Reading the interface between a minibinder and a WG repeat protein

The surface our binder covers is a patch of beta strands and neighboring loops on a WG repeat-containing protein from Bacteroidota. It offers a strand edge for backbone pairing, exposed hydrophobic side chains and a largely polar loop. All structures and binding effects here are computed rather than measured, so they may be mistaken.

Target sequence: MTDTFRNHAVVLKDQDFVVIDRKEMVLYQVFKYDNGPDFSVDGLFRIVKDGKIGYADAKTYAVVIQPGFDCAFPFENGLARVSNNCKTEKQGEHSIWTSDDWKTIDKSGKIIQ

Starting binder, 68 residues: QPLTLKEALLKLKETAKKNPLMQRAVDRELARVEKNGIAGEKAKYLIIEMNEKTGNPKLSFLPPSSSQ

Backbone model:
Amino acid sequence: MTDTFRNHAVVLKDQDFVVIDRKEMVLYQVFKYDNGPDFSVDGLFRIVKDGKIGYADAKTYAVVIQPGFDCAFPFENGLARVSNNCKTEKQGEHSIWTSDDWKTIDKSGKIIQ
Amino acid sequence: QPLTLKEALLKLKETAKKNPLMQRAVDRELARVEKNGIAGEKAKYLIIEMNEKTGNPKLSFLPPSSSQ
């Protein structure tokens, strides 16, 4: 049941976007996309904890897929591409991920291929 | 120490300097707080909500405790 008072909020803390709970405890960082907080696709948004990427539920802010990937794309049509063996390369003003080991996961974090 | 609404907005503007939608949202909110005479009020947090369909940010503030 959703409380009539806000249980979670995305706030700017220093130069990062973080989710805080009602006790103002930082739960995790929101993945930063284009210098802003990640947006939800298929009800999930990317989060960062200890330098690893996972996914949280956009309605409850609960962690659905624990942070564990080095690189993780947004969901699209119920699937997301992820990797534990990738590098970040700069191309002009953008960064891209490169890897020889991409996997596809579903919204529960199960590897499809 | 809490930032003023203006200080928090300027901090977001610098943080998101390569994000055009965020820049527009910050500039609009700066204009609003100046027009309404509230730019110097304190906020504990600047809250950011992203619209799922448009990507447009909505900015709001969490005020300090009532003992302010």

The binder's first helix lies against target Leu12 and Phe17, and the loop after it meets target Asp34 and Asn35. Its first strand pairs with the target through backbone hydrogen bonds, binder Leu46 to target Leu12 and binder Ile48 to target Val10. Every substitution is in the binder, and each candidate is compared with the current lead, initially this starting design.

We begin with valine in place of Lys11, isoleucine in place of Thr15 and histidine in place of Lys18. In the helix, Lys11 touches target Leu12 and Asp14, and Thr15 touches target Leu12, Gln15 and Phe17; the backbone of Lys18 hydrogen-bonds to target Asn35. For this variant, the interface is predicted to bind worse. Val11 loses target Asp14, Ile15 loses target Leu12 and the hydrogen bond disappears, suggesting a less snugly seated helix.

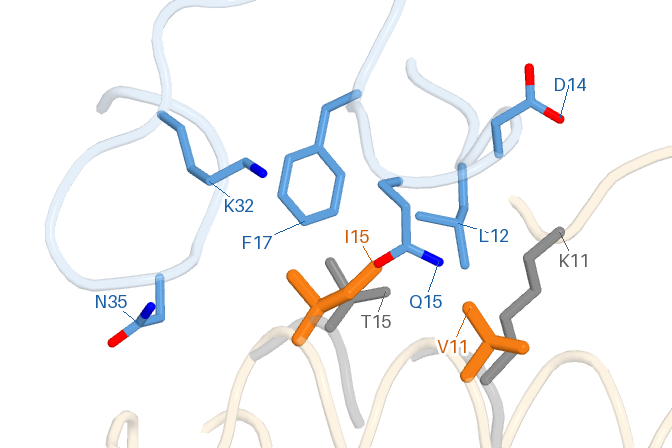
Isoleucine in place of Thr15 and valine in place of Lys11 near target Leu12, Asp14 and Phe17, with old side chains gray, new ones orange and target residues blue. In every panel, a dashed line is a polar contact in that particular model; the text goes by what most predictions agree on, which may be fewer bonds.

Next come phenylalanine in place of Leu46, methionine in place of Ile47 and histidine in place of Glu52. Leu46 pairs with the target strand, Ile47 rests on target Ala9, and loop residue Glu52 grazes target Ser40 and Ala58. Binding-wise, the candidate is predicted to be badly impaired. Met47 keeps its contact and His52 adds hydrogen bonds, but Phe46 loses its backbone bond. The bulky ring may disturb the pairing.

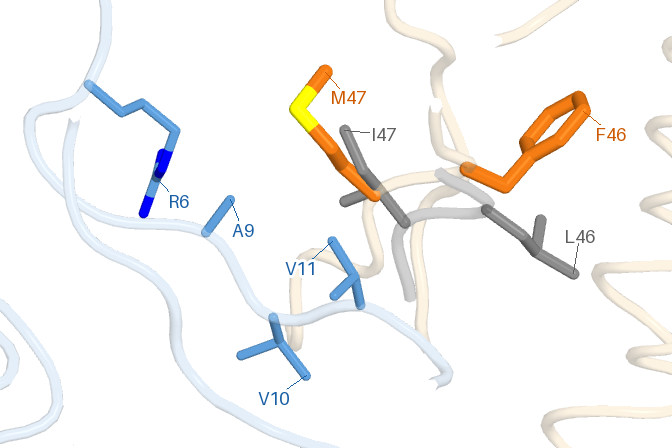
Methionine in place of Ile47 and phenylalanine in place of Leu46, with target Ala9, Val10 and Val11.

Consider asparagine in place of Ala16, aspartate in place of Glu49 and leucine in place of Glu52. Ala16, ending the helix, touches target Asn35; Glu49 forms a salt bridge with target Arg6; Glu52 makes little contact. The prediction: binding far down against the current lead. Asn16 only brushes the target, the salt bridge goes, and binder Thr15 leaves target Leu12 and Phe17. A larger residue at 16 may displace the helix.

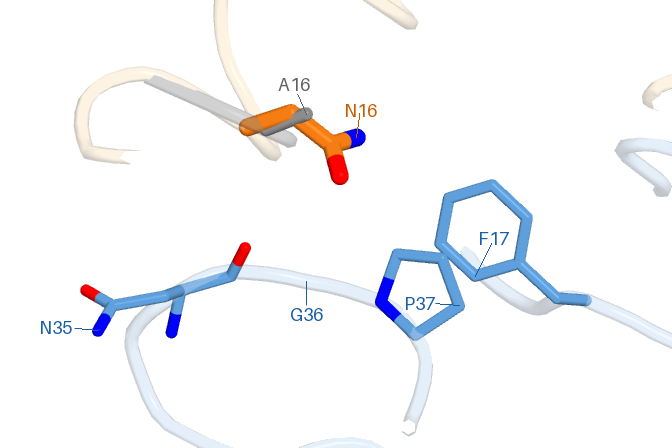
Asparagine in place of Ala16 near target Phe17 and Asn35, with the old binder laid onto the new pose.

Now take serine in place of Thr15, serine in place of Leu46 and proline in place of Ser60. The first two positions meet target Leu12; Ser60, in the second strand, has no stable contact. According to the structural model, these substitutions greatly decrease binding. No reliable bound arrangement emerges. Plausibly, the serines remove useful nonpolar bulk, or proline, lacking a backbone NH, disrupts its strand.

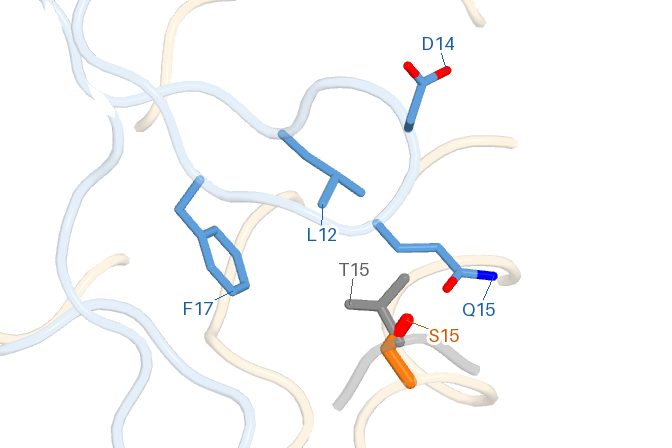
Serine in place of Thr15 near target Leu12 and Phe17, with the variant laid onto the earlier design's pose.

Another candidate has asparagine in place of Thr15, threonine in place of Lys18 and arginine in place of Met50. These positions touch target Phe17, Asn35 and Pro37, respectively. The model says it probably binds much less strongly. All three new residues make hydrogen bonds, yet Asn15 abandons target Leu12 and Phe17, and Arg50 trades target Pro37 for Asp38 and Phe39. Exposed hydrogen bonds compete with water and may not repay lost hydrophobic packing.

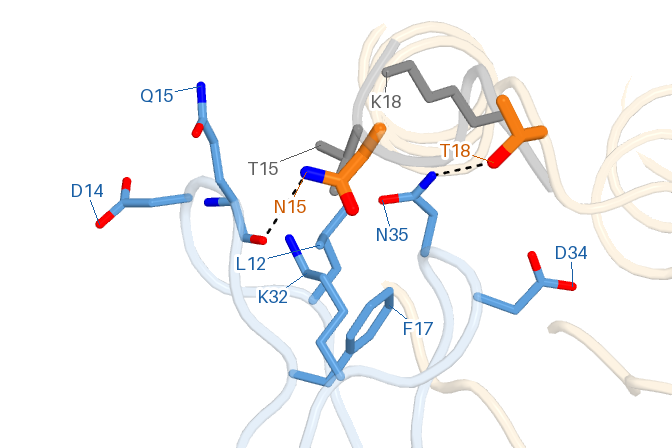
Asparagine in place of Thr15 and threonine in place of Lys18, with target Gln15, Phe17 and Asn35.

We turn to leucine in place of Ala8, glutamine in place of Ala16 and histidine in place of Lys18. Helix residue Ala8 skims target Leu12, while the other two contact target Asn35. What this is predicted to do, basically, is reduce binding sharply. Leu8 gains nothing and His18 loses the backbone bond. Gln16 reaches target Phe17 and the Asn35 backbone, but binder Thr15 loses its packing, again suggesting a displaced helix.

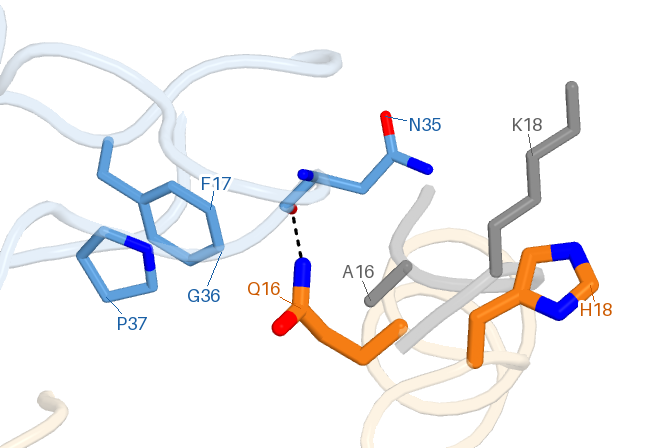
Glutamine in place of Ala16 and histidine in place of Lys18, with target Phe17 and Asn35.

Suppose we put tryptophan in place of Ala16, glutamate in place of Asn19 and arginine in place of Lys44. Ala16 touches target Asn35, Asn19 hydrogen-bonds to the backbone of target Asp34, and Lys44 forms a salt bridge with target Glu24. Here the modelled interface binds far worse, and the binder's placement is uncertain. Tryptophan may not fit, and glutamate would bring negative charge toward target Asp34.

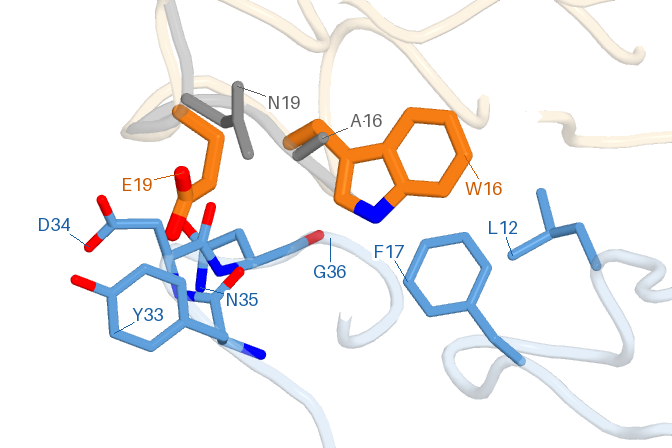
Glutamate in place of Asn19 and tryptophan in place of Ala16 near target Asp34 and Asn35, with the variant laid onto the earlier design's pose.

The next candidate carries leucine in place of Ala16, phenylalanine in place of Met22 and aspartate in place of Glu49. Ala16 meets target Asn35, Met22 in the second helix grazes target Gly36 and Pro37, and Glu49 pairs with target Arg6. Predicted binding is impaired. Leu16 packs against target Phe17 and Gly36, Phe22 against target Pro37, and the salt bridge survives. However, binder Lys18 and Leu46 lose their backbone bonds, perhaps the price of added bulk.

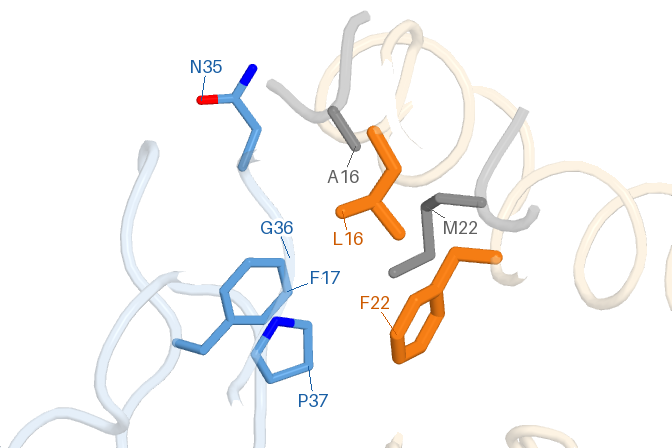
Leucine in place of Ala16 and phenylalanine in place of Met22, with target Phe17, Gly36 and Pro37.

Now consider phenylalanine in place of Leu12, phenylalanine in place of Met50 and aspartate in place of Glu52. Binder Leu12 lies on target Leu12 and Phe17, Met50 on target Pro37, and Glu52 at the fringe. The computed result: binding well down against the current lead. Both rings keep the old partners and Asp52 has none, but binder Lys11, Ala16 and Lys18 lose contacts. Rigid rings may push the helix aside.

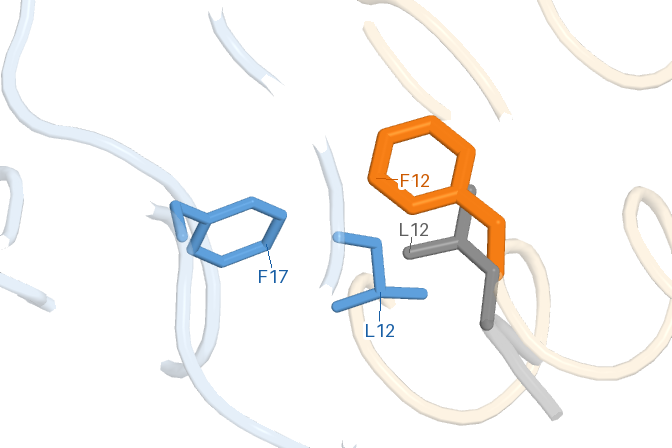
Phenylalanine in place of binder Leu12, with target Leu12 and Phe17.

Along the first strand, take methionine in place of Leu46, aspartate in place of Glu49 and asparagine in place of Met50. The originals engage target Leu12, Arg6 and Pro37, respectively. According to the model, binding is essentially unaffected. Asp49 keeps the salt bridge and binder Lys53 reaches target Phe39, but Met46 loses its backbone bond, Asn50 loses its packing, and the hydrogen bonds to target Asp34 and Asn35 vanish. The contacts do not explain this tolerance.

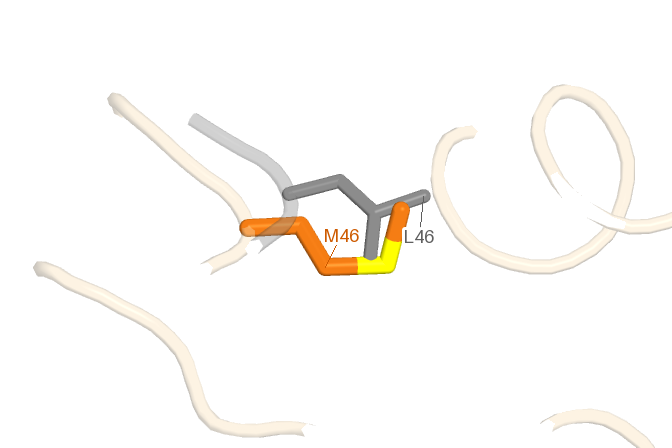
Methionine in place of Leu46, with no target residue near enough to draw.

Next we have leucine in place of Thr15, phenylalanine in place of Tyr45 and isoleucine in place of Glu49. Thr15 touches target Leu12, Gln15 and Phe17; Tyr45 covers target Val11, Ile20 and Glu24; Glu49 pairs with target Arg6. In the prediction, this variant probably binds about as strongly. Leu15 keeps target Gln15 and Phe17, Phe45 keeps all its partners, and Ile49 merely leans on target Arg6. Neither the tyrosine hydroxyl nor that salt bridge appears essential.

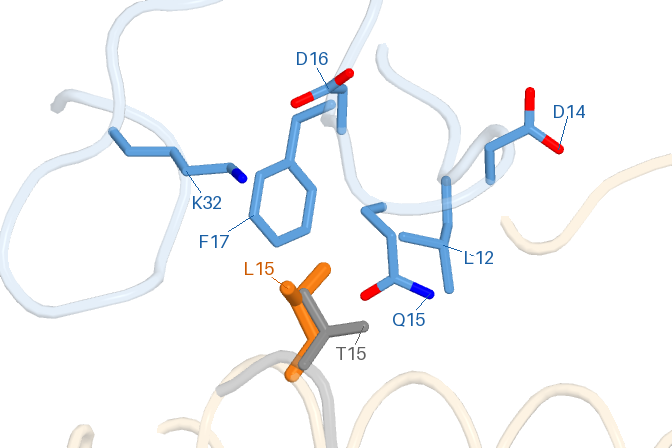
Leucine in place of Thr15, with target Leu12, Gln15 and Phe17.

Another candidate combines methionine in place of Leu12, phenylalanine in place of Met22 and alanine in place of Glu49. Binder Leu12 contacts target Leu12 and Phe17, Met22 skims target Gly36 and Pro37, and Glu49 meets target Arg6. Basically, this leaves predicted binding about as it was. Flexible Met12 preserves the packing, Phe22 settles onto the residues Met22 skimmed, and Ala49 makes no lasting contact. Again the salt bridge looks dispensable.

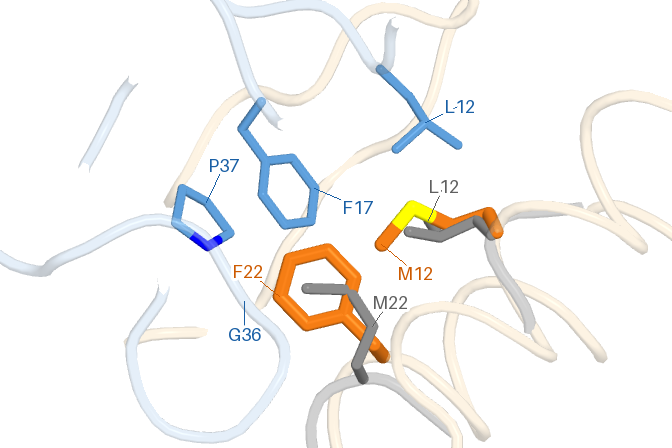
Methionine in place of Leu12 and phenylalanine in place of Met22, with target Leu12, Phe17 and Pro37.

Take valine in place of Ile47, serine in place of Glu52 and alanine in place of Ser60. Of the originals, only Ile47 makes firm contact, with target Ala9. The predicted interface binds much the same. Val47 retains that contact, while Ser52 and Ala60 stay peripheral. Valine, beta-branched like isoleucine, presumably suits the strand equally well. The starting design remains the current lead.

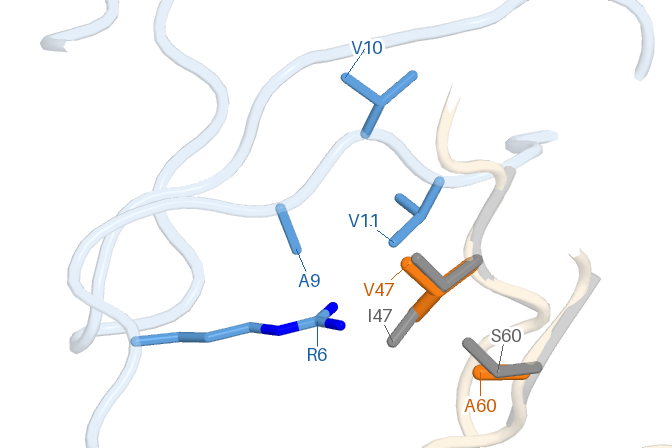
Valine in place of Ile47 and alanine in place of Ser60, with target Arg6 and Ala9.

Now we put valine in place of Thr15, arginine in place of Lys58 and leucine in place of Pro63. Thr15 touches target Leu12, Gln15 and Phe17; Lys58 in the second strand and Pro63 beyond it have no regular partners. Binding-wise, the candidate is predicted to be improved, and all three substitutions carry forward. Val15 keeps every partner, and binder Lys11 gains a hydrogen bond to the backbone of target Asp14. Leu63 makes no contact, and Arg58 lies near the like-charged target Arg6. Valine offers threonine's shape with a methyl for the hydroxyl, a plausible benefit on a hydrophobic patch, though its effect is not isolated.

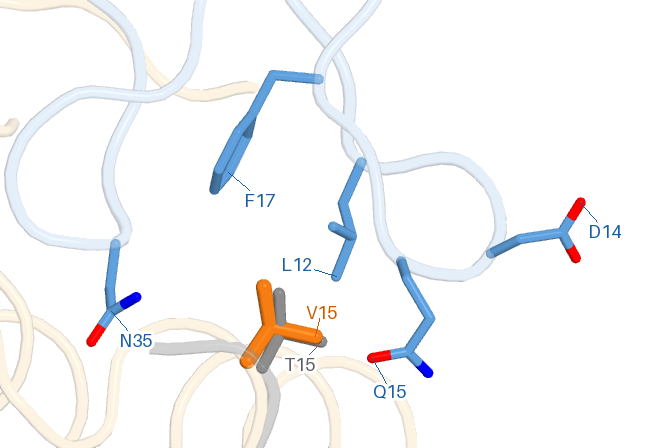
Valine in place of Thr15, with target Leu12, Gln15 and Phe17.

To this lead we add isoleucine in place of Leu46, aspartate in place of Asn51 and arginine in place of Gly55. Leu46 bonds to the backbone of target Leu12; the other two, also strand residues, have no stable contacts. The prediction: binding up, so this candidate becomes the current lead. Ile46 keeps the bond and now packs against target Leu12, Arg55 rests on target Phe39, and Asp51 stays clear. Binder Ala16 and Lys18 release target Asn35. Isoleucine's strand preference and arginine's affinity for aromatic rings could both contribute.

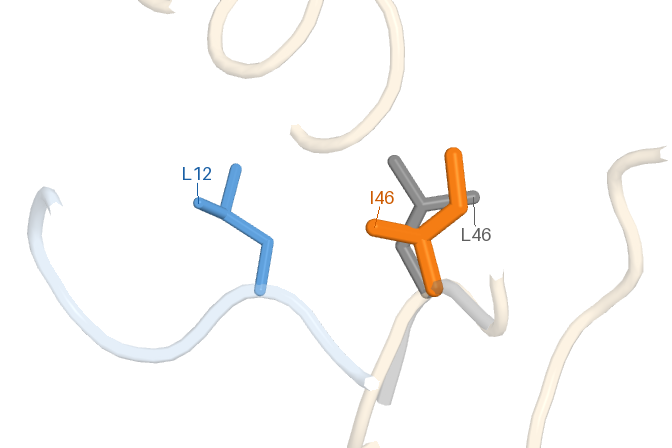
Isoleucine in place of Leu46, with target Leu12.

Consider leucine in place of Lys17, aspartate in place of Met22 and threonine in place of Glu52. Loop residue Lys17 brushes target Asn35, Met22 now packs against target Pro37, and Glu52 grazes target Ser40 and Gly43. According to the model, these substitutions greatly decrease binding, and no dependable pose is found. A charge against the nonpolar proline ring is one possible cause.

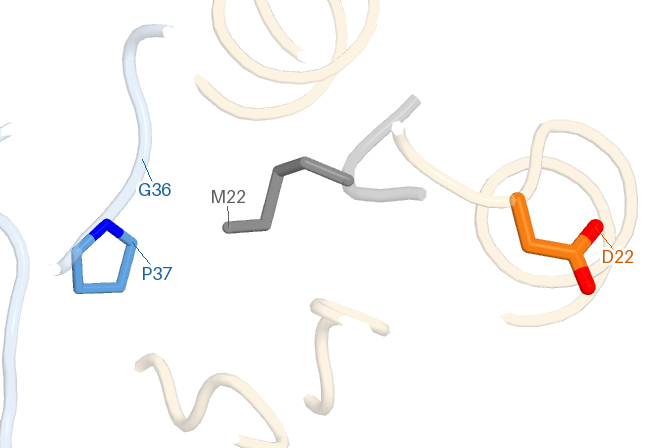
Aspartate in place of Met22 near target Gly36 and Pro37, with the variant laid onto the earlier design's pose.

The best design overall therefore carries Val15, Ile46, Asp51, Arg55, Arg58 and Leu63. It is predicted to bind better than the start, with a confidently modelled interface.

Final binder: QPLTLKEALLKLKEVAKKNPLMQRAVDRELARVEKNGIAGEKAKYIIIEMDEKTRNPRLSFLLPSSSQ

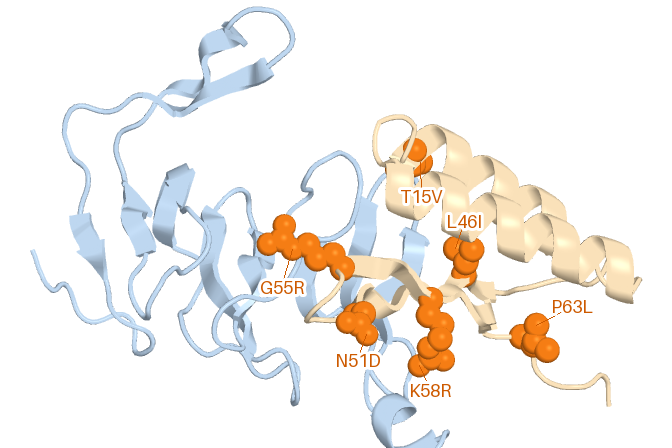
The final complex, with target pale blue, binder pale orange and side chains that differ from the start as orange spheres.

What does this target want? The predictions favor a binder strand paired with target Val10 and Leu12, with beta-branched hydrophobic residues at binder positions 46 to 48 and an aromatic ring at 45. Over target Leu12 and Phe17, they favor leucine or methionine at binder position 12 and valine at 15. Binder Met22 and Met50 cover target Pro37, and binder Arg55 reaches target Phe39. The best design also keeps binder Lys11 against target Asp14, Asn19 against target Asp34 and Lys44 against target Glu24, whereas the salt bridge to target Arg6 seems optional.

The predictions disfavor anything larger than alanine at binder position 16, serine or asparagine at 15, phenylalanine at 12 or 46, aspartate at 22 and the replacements tried for Lys18. Since substitutions always came in groups, each of these preferences is an inference.